The target is an Imm1 family immunity protein from Actinomyces: MTERKDADMSAKHTVSWDDESGGHDSTESVDTIDLLIRKLNGLSRNCVMIFDDPQTIGVGGGENGKVIVYRTEDGATFYNLIGDQKADGTTELFACGQPGEFPDRTIVDIGIAALAVREFLSGKPSSFVWEMDE

The starting binder is a nanobody: EVQLLESGGGEVQPGGSLRLSCAASGFTISDYWMSWYRQAPGKQREWVSTISTSGRIWYAESVKGRFTISRDNAKNTLYLQMSSLRAEDTAVYYCARDLGPGSRHPLPDIDVWGQGTLVTVKP

Structure prediction before any mutation:
């Protein structure tokens, strides 16, 4: 079993993101990734995906400052960042090029998403709650 | 048996209009998120438009302002009104049913596809 080592915070990561001119692929620092997440608007800017092989972590949405955050190692098993564990409704979001209906439990504010992604990329154990998507 | 059956495709001049229909059987379309996709020759299938169970609507940037999705619940039929058509709109158009309300990843989660209807915009 391969364990993730602590990452250099100045390290760069392959990212896929969008803006008013379309989709982009680039290699960006954690600080730039944080900015890209904070610019999500649920319209022209609705997805930031970070590829940190074998992991992918994605942030989708941005309408009214609301996003989902997911991660996967194998493209088959997904984990969702959990916000309000007791919420039992759903919210419609346009995320990563597609509209969808997401459990309110998985909806977080952009600021929380940015912190969760930064923590993830640091390689340290998570202080956030993640649940396997069933 | 659950089925989606598209119709209304054909040849049209640039700037012209077409209305696509998608007749659903075996389920009630108002219970599901319904979408249109298209696939141009040699290209991957791409998302065009979606209408949710609550009636909220989204469009791909490439068709926004030119295409209108709608549904008629009494006829159990989804529509795509296309106007100001361009050569790049030439594609097979597919009606699609989403798996329904609940948890969803950003990846497409379509469980039923129609057979498609060809739209050709003359050069």
């Amino acid at each position: 079993m391969t364990e993730r080592k602590d990452a250099d915070m100045s390290a760069k990561h392959t990212v896929s993101w969008d803006d008013e001119s379309g989709g982009h692929d680039s290699t960006e620092s954690v600080d730039t990734i944080d900015l890209l997440i904070r610019k999500l608007n649920g319209l022209s800017r609705n997805c930031v995906m970070i590829f940190d092989d074998p992991q992918t972590i994605g942030v989708g949405g941005g309408e009214n400052g609301k996003v989902i955050v997911y991660r996967t190692e194998d493209g088959a098993t997904f984990y969702n960042l959990i916000g309000d564990q007791k919420a039992d409704g759903t919210t419609e979001l346009f995320a990563c090029g597609q509209p969808g209906e997401f459990p309110d439990r998985t909806i977080v504010d952009i600021g929380i998403a940015a912190l969760a992604v930064r923590e993830f990329l640091s390689g340290k154990p998570s202080s956030f709650v993640w649940e396997m998507d069933e | 048996e659950v089925q989606l059956l598209e119709s209304g495709g054909g040849e049209v001049q640039p700037g012209g209009s077409l209305r696509l229909s998608c007749a659903a059987s075996g389920f009630t379309i108002s219970d599901y998120w319904m979408s249109w996709y298209r696939q141009a020759p040699g290209k991957q299938r791409e998302w065009v438009s979606t209408i949710s169970t609550s009636g909220r609507i989204w469009y791909a940037e490439s068709v926004k302002g030119r295409f209108t999705i709608s549904r008629d619940n009494a006829k159990n039929t989804l529509y795509l009104q296309m106007s100001s058509l361009r050569a790049e709109d030439t594609a097979v158009y597919y009606c699609a049913r989403d798996l329904g309300p609940g948890s969803r990843h950003p990846l497409p989660d379509i469980d039923v596809w129609g057979q498609g209807t060809l739209v050709t915009v003359k050069p």

The site consists mostly of strands. Binder W33, W47 and W58 gather around target P99, binder S52 and S54 hydrogen-bond to target E92, and the CDR3 loop reaches target Y70, F78 and F102. Numbering is sequential along each chain, without an antibody scheme.

All structures and outcomes come from computation and scoring of the interface, not from experiment. Each round alters the best design so far, called the parent.

## Round 1: position 58

Changing W to F at position 58, in CDR2, is predicted to weaken binding greatly. The parent's tryptophan lies against target E92, F94 and P99, a surface the smaller ring may cover poorly. The variant has no reliable pose to confirm this and is dropped.

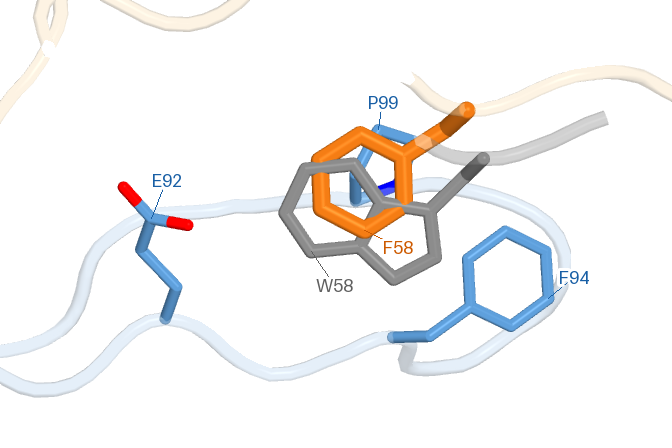
W (gray) to F (orange) at position 58, with target E92, F94 and P99 in blue. In every panel, a dashed line is a polar contact in that particular model; the discussion ignores those that don't recur across predictions.

## Round 2: position 33

With W to N at position 33, in CDR1, the design is inferior by the score, and the parent stays. The tryptophan spans target E92, P99, G100 and E101. Asparagine is probably too small to do so, although its placement is uncertain.

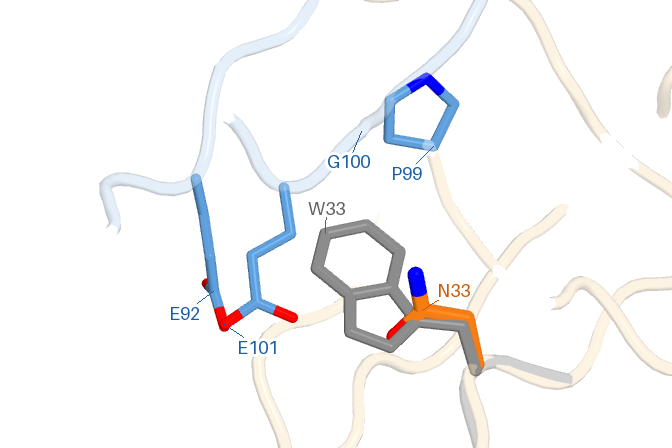
W to N at position 33, overlaid on the parent's pose, near target E92, P99, G100 and E101.

## Round 3: positions 106 and 108

In CDR3, P to F at position 106 and P to G at position 108 make binding less likely, by the model. Binder P106 rests on target I68, Y70 and C96, and binder P108 on target Q98. Both prolines may brace the loop, and both stay. The variant's contacts are unresolved.

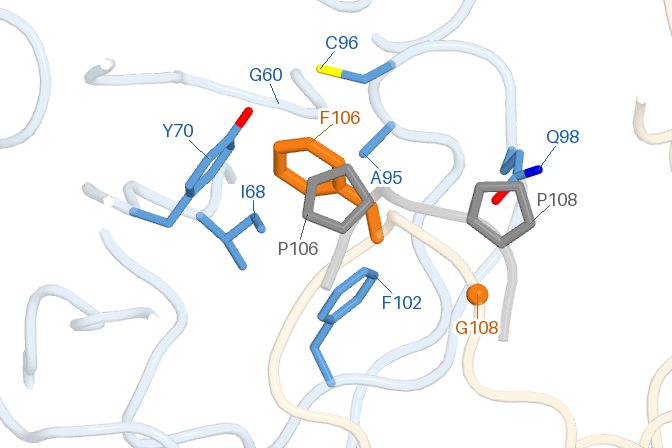
P to F at position 106 and P to G at position 108, near target I68, Y70, C96 and Q98.

## Round 4: positions 33 and 58

Combining W to N at position 33 with W to Y at position 58 is predicted to weaken binding, so neither is kept. Two large rings flanking target P99 give way to smaller groups, probably leaving it less buried, but no dependable pose emerges.

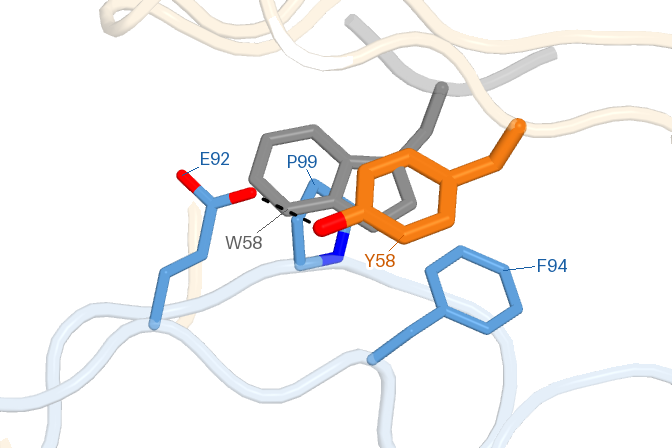
W to Y at position 58, beside target E92, F94 and P99.

## Round 5: positions 58 and 106

W to Y at position 58 plus P to F at position 106 is inferior by the score and is discarded. The original residues cover separate patches, around target F94 and Y70 respectively. The variant cannot be placed reliably, and each change's share is unknown.

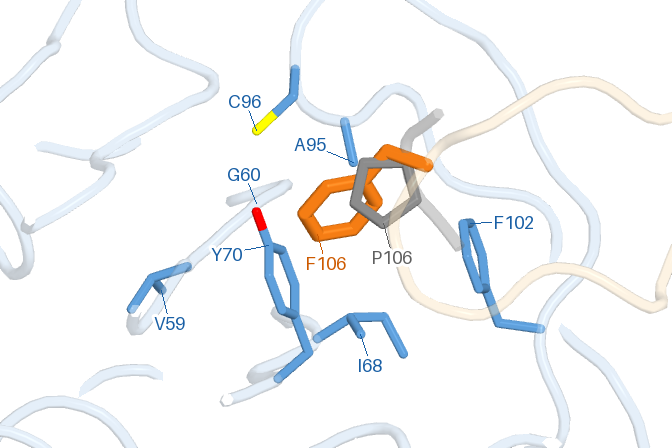
P to F at position 106, among target I68, Y70, C96 and F102.

## Round 6: positions 58 and 103

The design with W to K at position 58 and S to Y at position 103 is less likely to bind, by the model, so the parent stands. Lysine removes the aromatic face next to target F94, while the original CDR3 serine only grazes target N80, P103 and D133. The new contacts are uncertain.

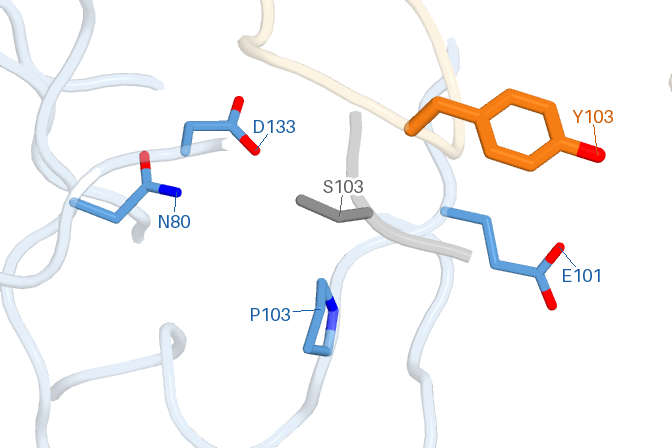
S to Y at position 103, near target N80, P103 and D133.

## Round 7: position 101

P to R at position 101, in CDR3, is predicted to strengthen binding greatly and is carried forward. The proline presses against target E101, whereas the arginine hardly meets it. Instead, the flanking binder G100 and G102 gain backbone-to-backbone hydrogen bonds with target E101. This suggests that removing proline frees the loop to pair with the target strand.

Binder H105 also shifts from target F78 to F102, while binder W47 and P106 lose contact with target Q98 and I68, respectively.

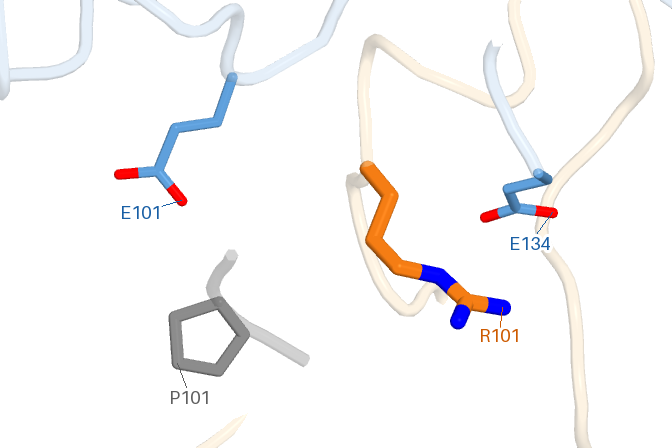
P to R at position 101, with the earlier binder overlaid on the new pose, near target E101 and E134.

## Round 8: position 52

S to R at position 52, in CDR2, is far inferior by the score and is rejected. The serine hydrogen-bonds to target E92. Arginine complements that charge but may be too bulky, an inference made without a trustworthy pose.

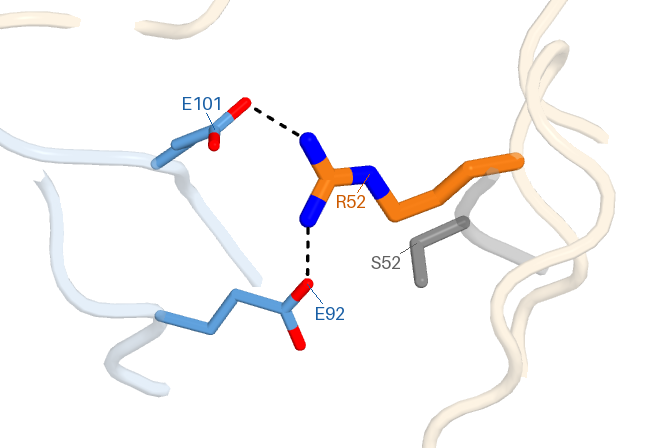
S to R at position 52, beside target E92 and E101.

## Round 9: positions 102 and 104

Together, G to R at position 102 and R to G at position 104 are predicted to strengthen binding, and both enter the parent. Binder R102 keeps the backbone pairing with target E101, hydrogen-bonds to the backbone of target P99, and lies along target G100, E101 and F102.

The old binder R104 only brushes target D133 and E134, whereas the glycine backbone bonds to target N80. Binder H105 regains target F78 and bonds to target D133. The long side chain seems better used at position 102, though neither change is tested alone.

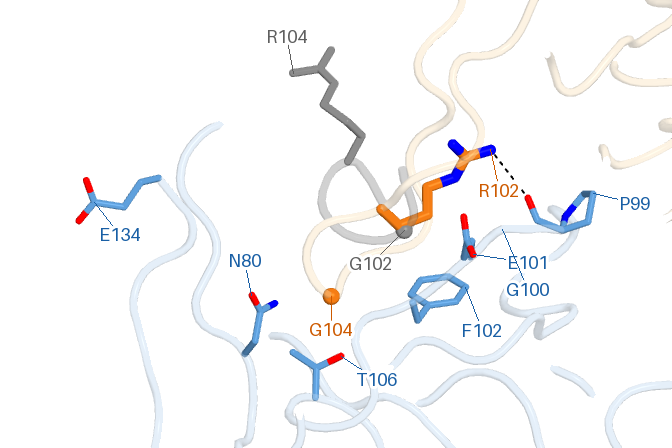
G to R at position 102 and R to G at position 104, near target N80 and P99 to F102.

## Round 10: positions 105 and 108

H to F at position 105 with P to G at position 108 leaves the design less likely to bind, by the model, and the parent is retained. The histidine contacts target Y70, F78 and D133, hydrogen-bonding to the last, while phenylalanine keeps only Y70. Glycine nearly loses the proline's contact with target Q98. Either loss could matter.

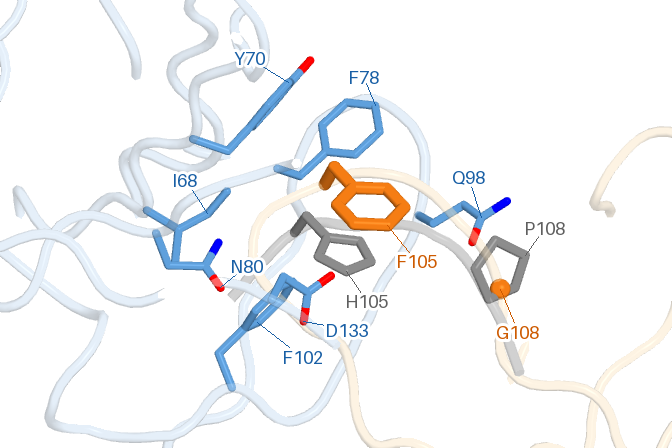
H to F at position 105 and P to G at position 108, near target Y70, F78, Q98 and D133.

## Round 11: position 33

W to Y at position 33 leaves predicted binding about the same and is not adopted. Tyrosine covers the same target residues and adds a hydrogen bond to target E92, while binder S54 loses its own. Set against asparagine in round 2, this suggests that the position needs a broad aromatic ring.

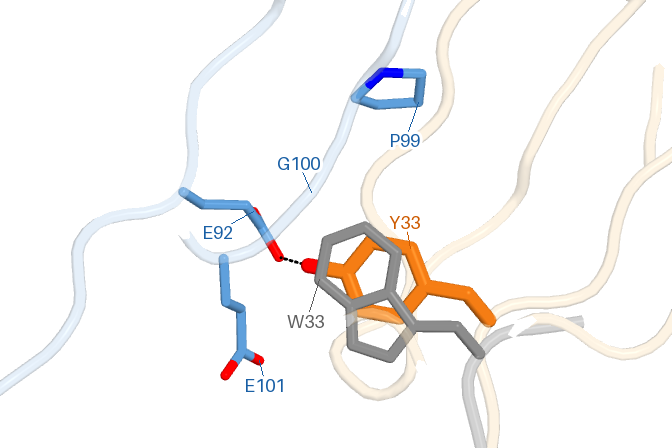
W to Y at position 33, against target E92, P99, G100 and E101.

## Round 12: positions 100 and 102

G to N at position 100 and R to I at position 102 are together level with the parent by the score, so it stays. Both backbone pairings with target E101 disappear. In apparent compensation, asparagine hydrogen-bonds to that residue and isoleucine nestles against target T90, E101, F102 and P103.

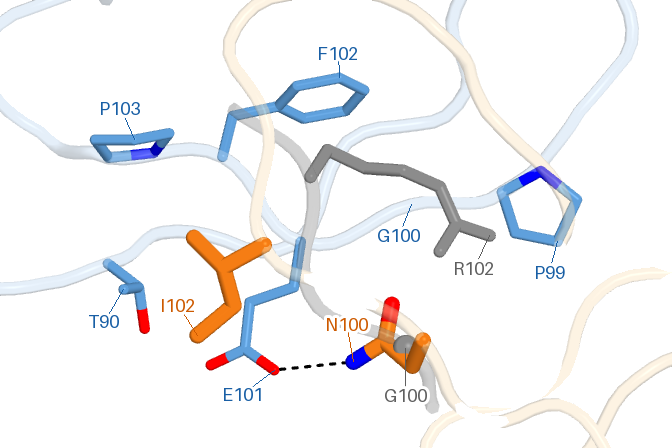
G to N at position 100 and R to I at position 102, near target T90, E101, F102 and P103.

## Round 13: position 103

With S to K at position 103, binding is about as likely, by the model, and serine remains. Its hydrogen bond to target D133 is traded for lysine's packing there and a backbone bond to target N80. The added charge brings no evident benefit.

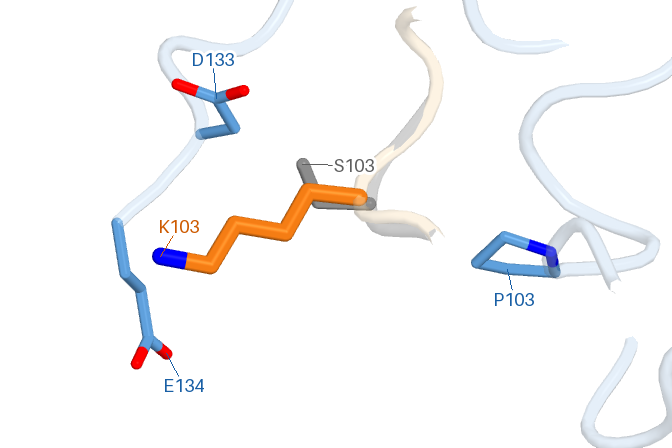
S to K at position 103, near target P103, D133 and E134.

## Round 14: positions 52 and 105

S to L at position 52 and H to T at position 105 are jointly predicted to weaken binding sharply and are dropped. Leucine touches target E92 but cannot replace serine's hydrogen bond, and binder S54 and W58 also lose their hold on that glutamate, again suggesting crowding. Threonine keeps target Y70 and F78 but loses D133, which may contribute.

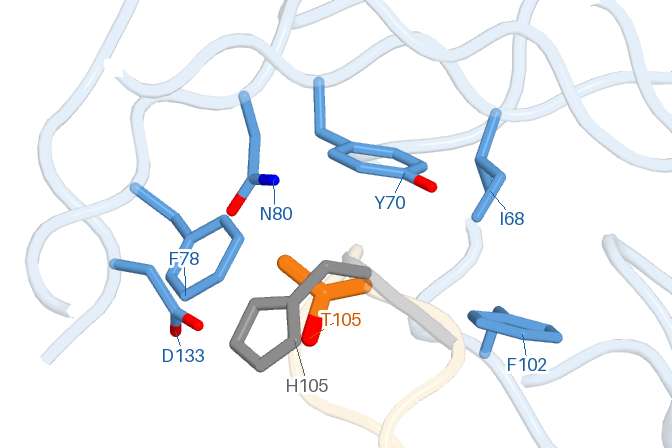
H to T at position 105, near target Y70, F78 and D133.

## Round 15: positions 50 and 105

T to Y at position 50, in CDR2, with H to I at position 105 is superior by the score, and both are kept. Tyrosine preserves threonine's contact with target P99 and reaches far enough to hydrogen-bond to target Q98. Isoleucine fits against target Y70, F78 and D133 without histidine's hydrogen bond. Binder W33 gains a hydrogen bond to target E101, and binder W47 one to the backbone of target G97. The benefit cannot be assigned to either change alone.

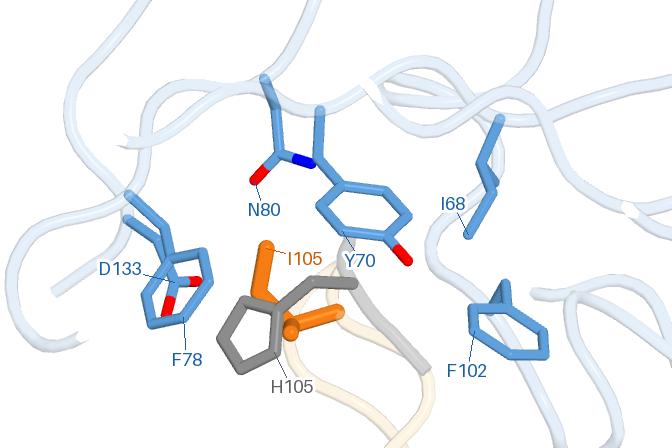
H to I at position 105, near target Y70, F78 and D133.

## What this target wants from a binder

The best design, far superior to the start by the score, carries Y50, R101, R102, G104 and I105: EVQLLESGGGEVQPGGSLRLSCAASGFTISDYWMSWYRQAPGKQREWVSYISTSGRIWYAESVKGRFTISRDNAKNTLYLQMSSLRAEDTAVYYCARDLGRRSGIPLPDIDVWGQGTLVTVKP

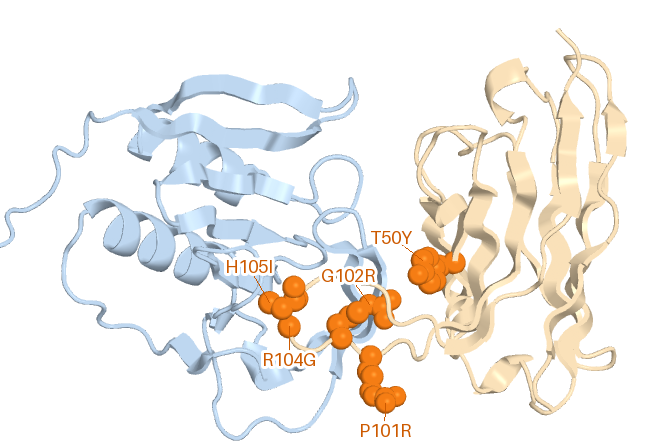
The final complex, with the target pale blue, the binder pale orange and side chains that differ from the start as orange spheres.

The predictions favor an aromatic cluster around target P99, formed by binder W47, Y50, W58 and either W or Y at position 33. Beside target E92, they favor small hydrogen-bonding side chains, as in binder S52 and S54.

In CDR3, they favor a backbone able to pair with target E101. The best-scoring loop combines R102 along that strand, G104 by target N80, I105 against target Y70 and F78, and prolines at positions 106 and 108, although these preferences rest on paired changes.

By the model, a binder should avoid proline at position 101, bulk at position 52, a small polar residue at position 33 and the loss of tryptophan at position 58.